The target is a nitroreductase family protein from Methanobrevibacter, possibly a single domain of it. Its site combines a partly hydrophobic patch of strands and helices with loops rich in charged side chains.

Target sequence: MLESALLAPTAMNRKPCEFIVVSNKKTLKELSESKDMGAKLIAGANKAIVVIADGNLADTWVEDSSIALTHMHLMATELDIGSCWVQVHLKTKGDQDCEDVVRDILNLDSHYRIVGILAFGHSNKTPRPYTPEDIDKSKIRYID

The starting design, a 79-residue helical minibinder: PWIIEMLEKETEELLEKVKKLKESNNVPNPEELEKVKSDLKDLYTQQKWLVQSGFITEENIENIKEEIKKAKEKIEEIA

Predicted complex (target, then binder):
């Protein structure tokens, strides 16, 4: 299963993170409307994975969730699957926190925290590979 | 043609306008300005992700154009 390939590496780092795989079109549309700007692409995605975390299990839940999102993005790229991170944490829909909107859509208890959603679709182009010239070497310091 | 590059530049220009308005300290509702700044940063980051992942579709481009337009209108309201 495609989801199994995307999630397998993150299974080793499952505290405090849980994953909700969404392929239901109605739910994808609701998620695409979960904040004022930047979520519209979710409606056209084949699937999305929402990373939820119990902050009571780890005070580093933001970092843990971000690692999971990044790992899935890198795996999607390796599998030639297009993906895009949609930020939830610290975003709003009008006066509502985006986290609250997403929790309501997914029927989640209020203790679950949500950093982001990774939307997936078919890649229409080969991503440009990084080269050493892409690195701004002024941002690197060495201690010998 | 790098239509997404042109949209990225337009988003950068709007972020610069927001920076100048913030520096002036003459904005009646700084909370609204901060919200627009946050939204524009999200949109800019999303454009970078779409290019990097190859997840560029006509629908995604049209959505970005529409969101840029809404942000521009909001900035004009605030200013």

All structures and outcomes here are computed, with no binding measurements behind them. Each step mutates the binder and is compared with the current lead, initially the starting design.

## Step 1: Positions 52, 55 and 56

What do Gln52→Ile, Phe55→Trp and Ile56→Leu do together?

Prediction: Binding is greatly improved, and this becomes the current lead. In the loop after helix 2, Trp55 keeps phenylalanine's contacts with target Leu41, Ala45, Gly82, Ser83 and Ala119 through Gly121, and adds Cys84. The larger ring may fill this patch better. Ile52 turns a glancing contact with target Tyr130 into packing, while Leu56 has no steady partner. No mutation can be credited alone.

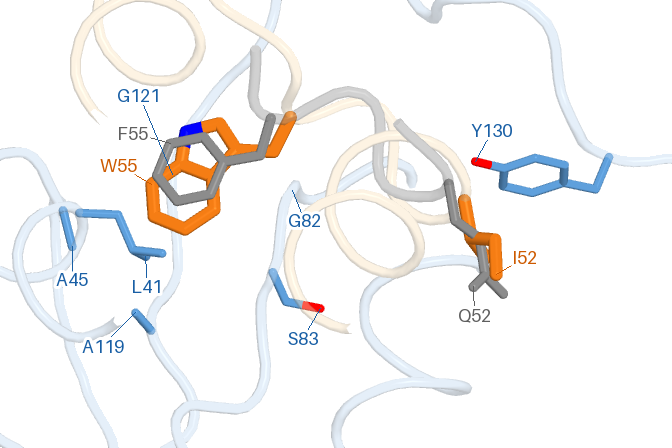
Phe55→Trp and Gln52→Ile near target Leu41, Ala45 and Tyr130, with old side chains gray, new ones orange and target residues blue. These views use one predicted model apiece and draw its polar contacts as dashes; the description keeps to bonds found in a majority of the models.

## Step 2: Positions 49 and 56

How does the design respond to Trp49→Asn with Leu56→Ile?

Prediction: It is more likely to bind, by the model, and both mutations are kept. On helix 2, Trp49 lay against target His73, Cys84 and Trp85. Asn49 still touches the first two and hydrogen-bonds to the Trp85 backbone, as an amide is well suited to do. The restored Ile56 makes a backbone hydrogen bond to target Asn124.

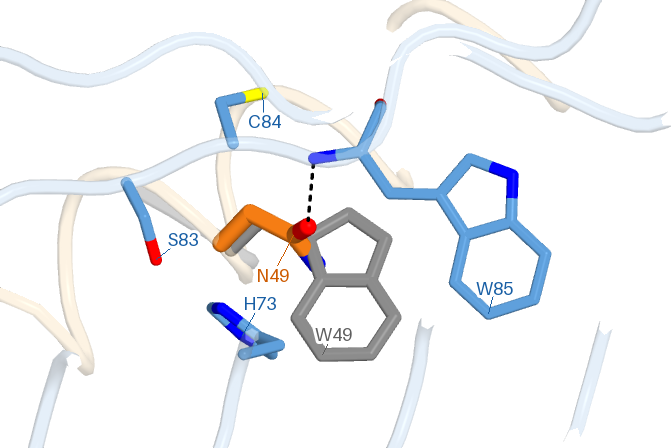
Trp49→Asn beside target His73, Cys84 and Trp85.

## Step 3: Positions 66 and 71

What follows from Glu66→Asp and Ala71→Asp in helix 3?

Prediction: The pair is strongly deleterious, and no reliable complex emerges. Glu66 formed a salt bridge with target Lys40, which the shorter aspartate may struggle to reach. Ala71 only grazed target Met37, an unpromising neighbour for a charge.

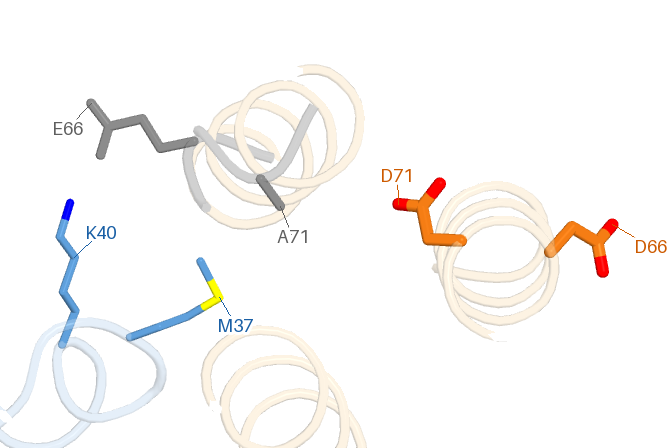
Glu66→Asp and Ala71→Asp, overlaid on the earlier pose near target Met37 and Lys40.

## Step 4: Positions 2, 49 and 55

What is the effect of Trp2→Val, Asn49→Thr and Trp55→Glu?

Prediction: Binding is sharply reduced. Of tryptophan's broad footprint, Glu55 retains only target Gly82 and Gly121; a carboxylate probably suits this patch poorly. Thr49 loses target His73 and the bond to Trp85, and binder Ser53 and Gly54 lose backbone hydrogen bonds. Neither residue at position 2 makes steady contact.

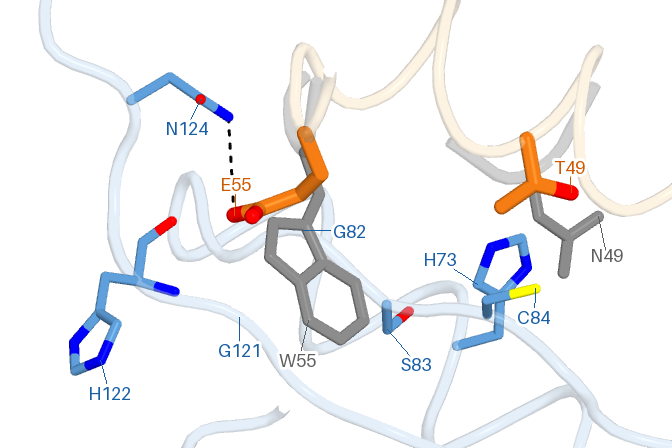
Trp55→Glu and Asn49→Thr near target His73, Gly82, Cys84 and Gly121.

## Step 5: Positions 40, 66 and 70

How do Leu40→Met, Glu66→Ile and Lys70→Thr fare?

Prediction: The variant is far less likely to bind, by the model, and its placement is uncertain. Thr70 removes a positive charge near target Lys40, but Ile66 cannot form the salt bridge to that lysine, which may matter more. Binder Leu40 had only brushed target Met37.

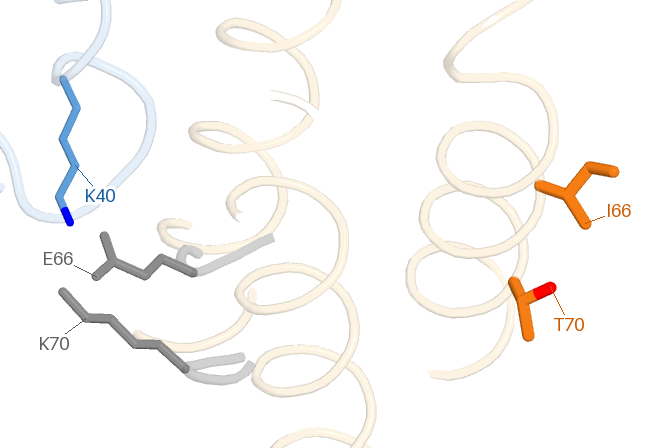
Glu66→Ile and Lys70→Thr, overlaid on the earlier pose beside target Lys40.

## Step 6: Positions 70 and 71

What happens with Lys70→Trp and Ala71→Trp?

Prediction: Binding is greatly reduced, with no dependable binding geometry. Lys70 sat near the like charge of target Lys40, and Ala71 at the fringe of target Met37. Two large rings might crowd this edge or disturb helix 3.

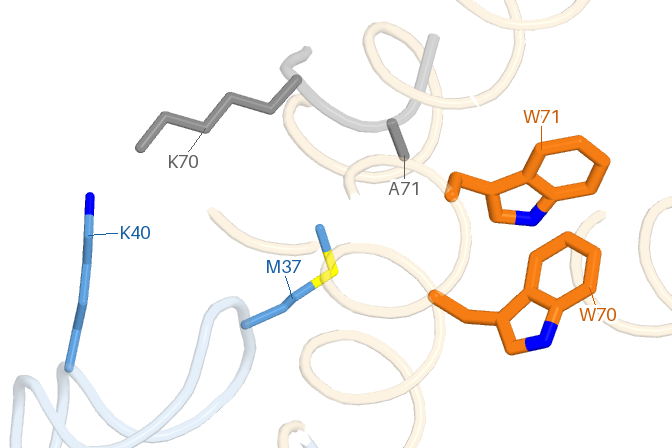
Lys70→Trp and Ala71→Trp, overlaid on the earlier pose near target Met37 and Lys40.

## Step 7: Positions 54, 67 and 71

What comes of Gly54→Ala, Glu67→Gln and Ala71→Phe?

Prediction: They are strongly deleterious, leaving the docking unresolved. Gly54 made backbone hydrogen bonds with target Asn124 and Lys125, perhaps using a conformation that favors glycine. Glu67 lay against target Met37 and bonded to the Gly38 backbone, which a neutral amide may do less well. Phe71 adds bulk at a marginal contact.

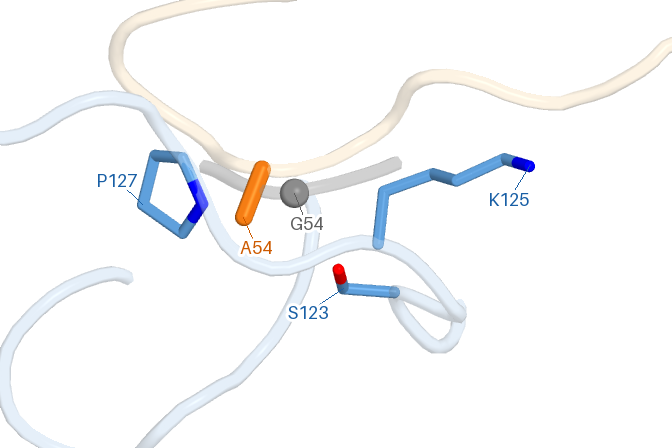
Gly54→Ala near target Ser123, Lys125 and Pro127.

## Step 8: Positions 57 and 60

How do Thr57→Arg and Asn60→Glu affect the design?

Prediction: Binding is reduced. Both positions were peripheral; now Arg57 rests on target Gly44 and Glu60 on target Leu41, while binder Asn49 loses target His73. Neither new charge finds a salt bridge, so the added contact may not repay the cost of displacing water.

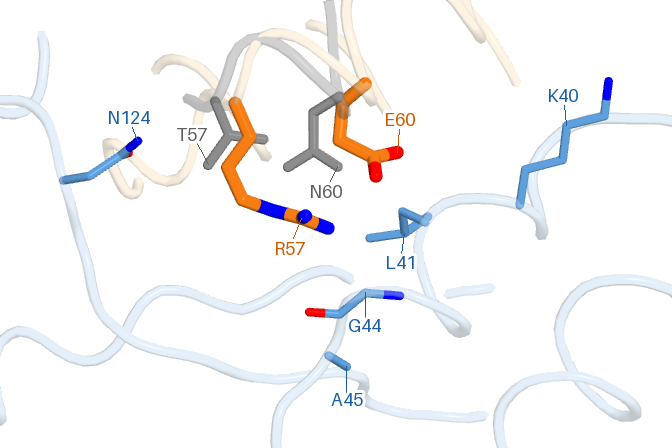
Thr57→Arg and Asn60→Glu near target Leu41, Gly44 and Asn124.

## Step 9: Positions 38, 46 and 60

What about Ser38→Gln, Gln46→Phe and Asn60→Lys?

Prediction: By the model, binding becomes much less likely, and no pose can be trusted. On helix 2, Gln46 hydrogen-bonded to the target's Gly38 backbone while touching Leu41 and Cys84; phenylalanine's ring cannot make that bond. Gln38 may also upset serine's bond to target Lys91. Asn60 had little contact to lose.

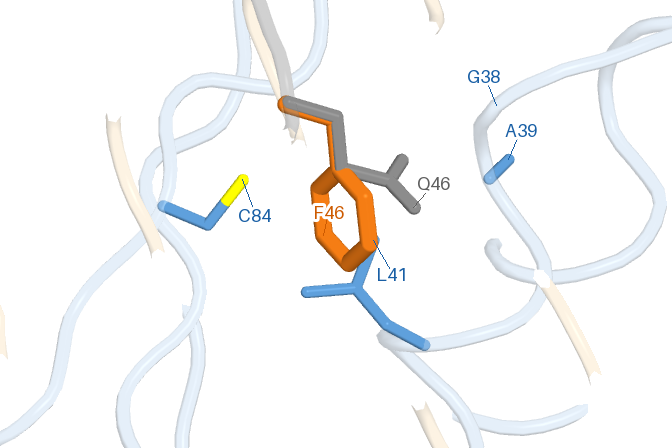
Gln46→Phe, overlaid on the earlier pose near target Gly38, Leu41 and Cys84.

## Step 10: Positions 5 and 52

What results from Glu5→Asp and Ile52→Glu?

Prediction: The pair is beneficial and is carried into the current lead. Ile52 had only skimmed target His73 and Thr77, whereas Glu52 hydrogen-bonds to His73, a plausible source of the gain. Asp5, on helix 1, preserves the salt bridge to target Arg128. Binder Val51 gains packing and a backbone hydrogen bond with that arginine, though binder Leu43 and Ser53 each lose some packing.

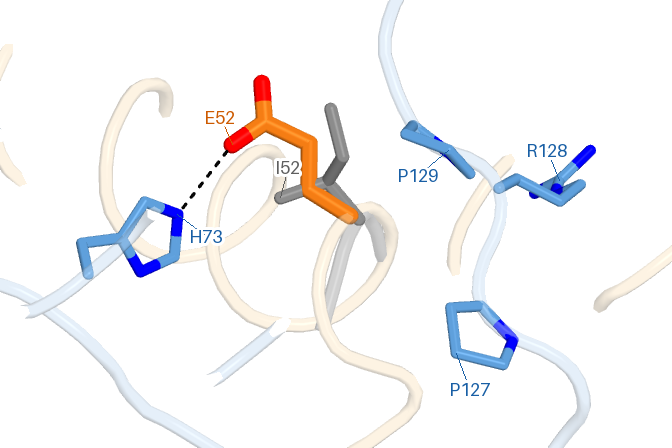
Ile52→Glu near target His73 and Arg128.

## Step 11: Positions 40, 52 and 67

Where do Leu40→Phe, Glu52→Gln and Glu67→Asp leave the design?

Prediction: It is far less likely to bind, by the model. Gln52 bonds to target Tyr130 instead of His73. Asp67 trades the bond to the target's Gly38 backbone for a salt bridge with Lys40. Binder Gln46 and Val51 also lose their bonds to target backbone, and Phe40, like leucine, has no steady partner. The new bonds apparently do not compensate.

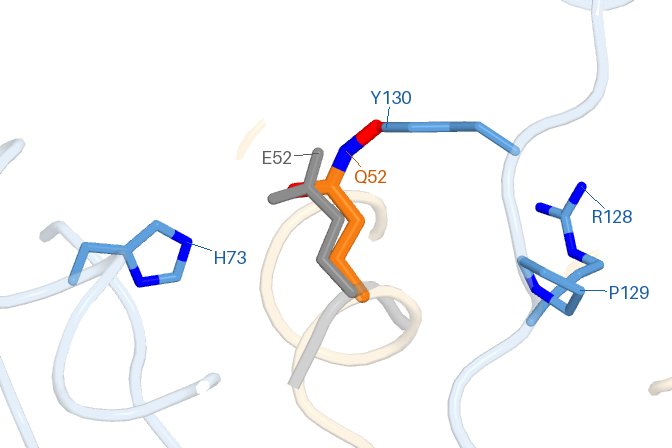
Glu52→Gln near target His73 and Tyr130.

## Step 12: Positions 5 and 40

What do Asp5→Thr and Leu40→Tyr bring?

Prediction: Binding is greatly reduced. Neutral Thr5 gives up the salt bridge to target Arg128, and binder Trp2 loses its packing there. Tyr40 merely brushes target Met37. Along helix 2, Asp39 gains a salt bridge to target Lys91, but Ser38 loses its bond to it and Asp42 its bridge to target Lys35.

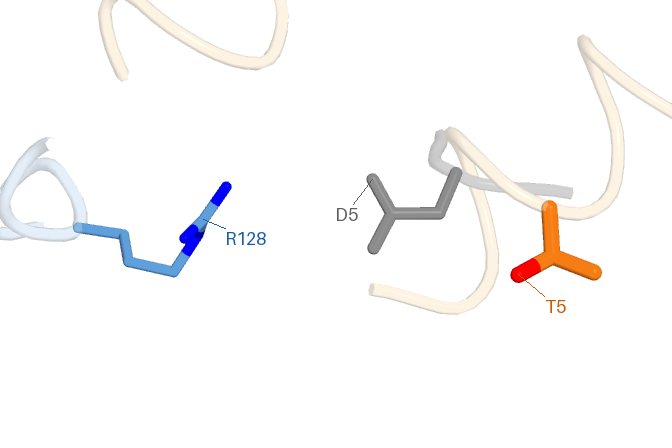
Asp5→Thr beside target Arg128.

## Step 13: Positions 49, 52 and 71

How do Asn49→Gln, Glu52→Gln and Ala71→His compare with the current lead?

Prediction: The combination is deleterious. Gln49 keeps asparagine's contacts and adds packing on target Trp85, and His71 stays as marginal as alanine. Likelier causes are Gln52 again swapping target His73 for Tyr130, and binder Asp42 losing contacts with target Lys35 and Lys91.

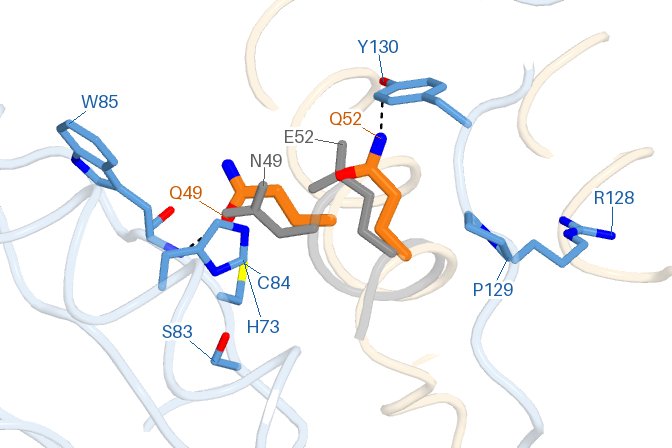
Asn49→Gln and Glu52→Gln near target His73, Trp85 and Tyr130.

## Step 14: Positions 53, 54 and 55

What is expected of Ser53→Tyr, Gly54→Trp and Trp55→Tyr?

Prediction: Binding is sharply reduced, and the binder cannot be placed reliably. Ser53 and Gly54 lay close against the target, bonding to Ser83 and Ser123 through Lys125, so rings there probably clash. Tyr55 also brings a smaller, more polar ring to the hydrophobic patch.

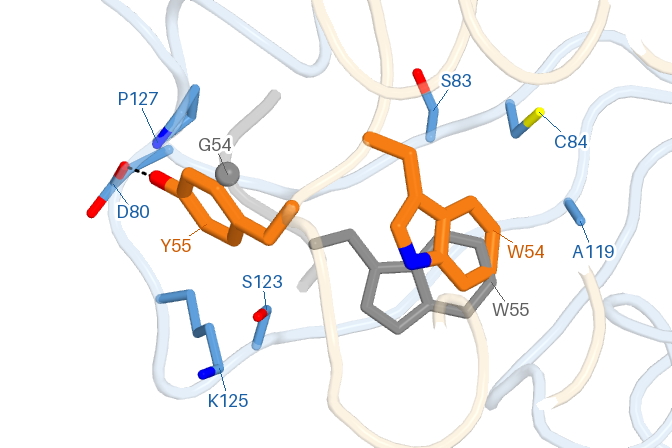
Trp55→Tyr and Gly54→Trp near target Cys84, Ala119 and Lys125.

## Step 15: Positions 43, 52 and 56

What changes with Leu43→Val, Glu52→Ala and Ile56→Tyr?

Prediction: The model rates binding as less likely. Ala52 cannot bond to target His73, and Tyr56 keeps the packing on target Lys125 but loses the backbone bond to Asn124. Val43 gains contact with target Met37, seemingly too little to offset these losses.

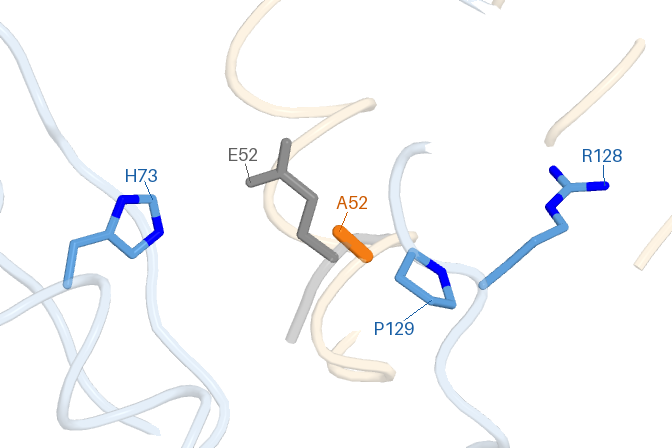
Glu52→Ala near target His73 and Arg128.

## Step 16: Positions 53, 59 and 66

How do Ser53→Leu, Glu59→Tyr and Glu66→Gln turn out?

Prediction: They are strongly deleterious, yielding no convincing complex. Leu53 lacks a hydroxyl for the target's Ser83 backbone and may be too large beside Gly82. Gln66 removes the charge that paired with target Lys40. Glu59 had only grazed target Gly44.

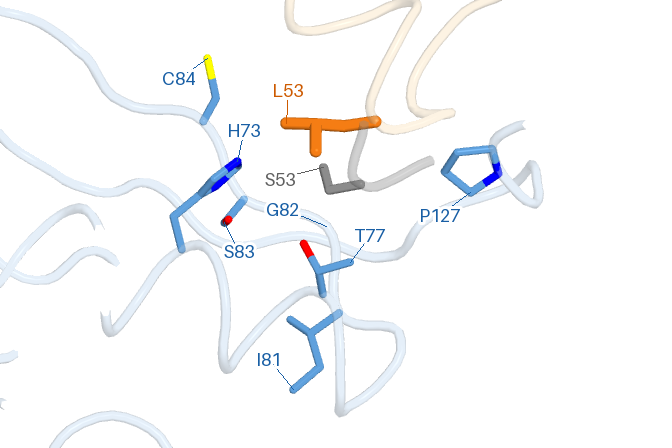
Ser53→Leu near target His73, Gly82 and Ser83.

## Step 17: Positions 38, 51 and 71

What is the outcome of Ser38→Gln, Val51→Ile and Ala71→Val?

Prediction: Binding is reduced. Gln38 loses both of serine's hydrogen bonds to target Lys91. Ile51 loses valine's packing and backbone bond with target Arg128, and binder Trp2 also loses that arginine. Both longer side chains may fit less well, while Val71 stays peripheral.

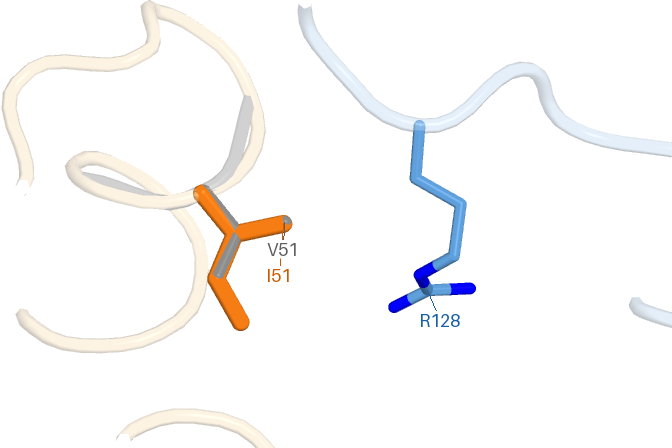
Val51→Ile beside target Arg128.

## What the target asks of a binder

The best design comes from step 10: PWIIDMLEKETEELLEKVKKLKESNNVPNPEELEKVKSDLKDLYTQQKNLVESGWITEENIENIKEEIKKAKEKIEEIA

It differs from the start by Glu5→Asp, Trp49→Asn, Gln52→Glu and Phe55→Trp. Its predicted binding is greatly improved, and its interface is modelled with confidence.

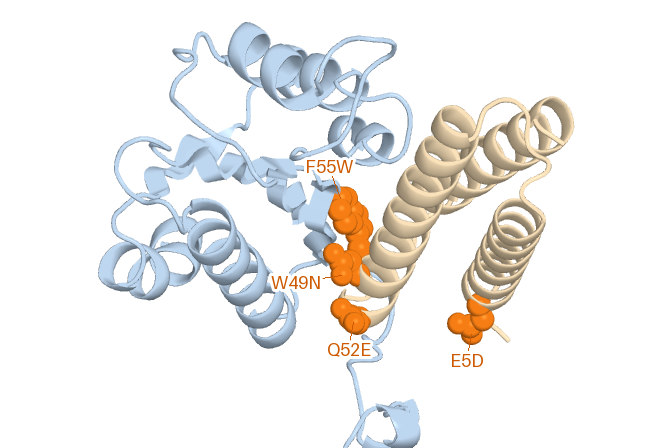
The final complex, with the target pale blue, the binder pale orange and side chains that differ from the start as orange spheres.

Because mutations came in groups, preferences at single positions are inferences. The predictions favor a large aromatic, Trp55, on the patch around target Leu41, Cys84 and Phe120, preceded by small Ser53 and Gly54, which allow close bonding to target backbone. They favor amides at binder positions 46 and 49 for the backbones of target Gly38 and Trp85, and glutamates at 52 and 67 for target His73 and Gly38.

Around this core, the favored design pairs acids with target bases: Asp5 with Arg128, Asp42 with Lys35 and Lys91, and Glu66 with Lys40. Compact Ser38 and Val51 suit target Lys91 and Arg128.

The predictions argue against charge at binder position 55, bulk at 53 and 54, and neutralizing the acids at 5, 52 or 66. Enlarging the peripheral positions 40 and 71 never accompanied a predicted gain.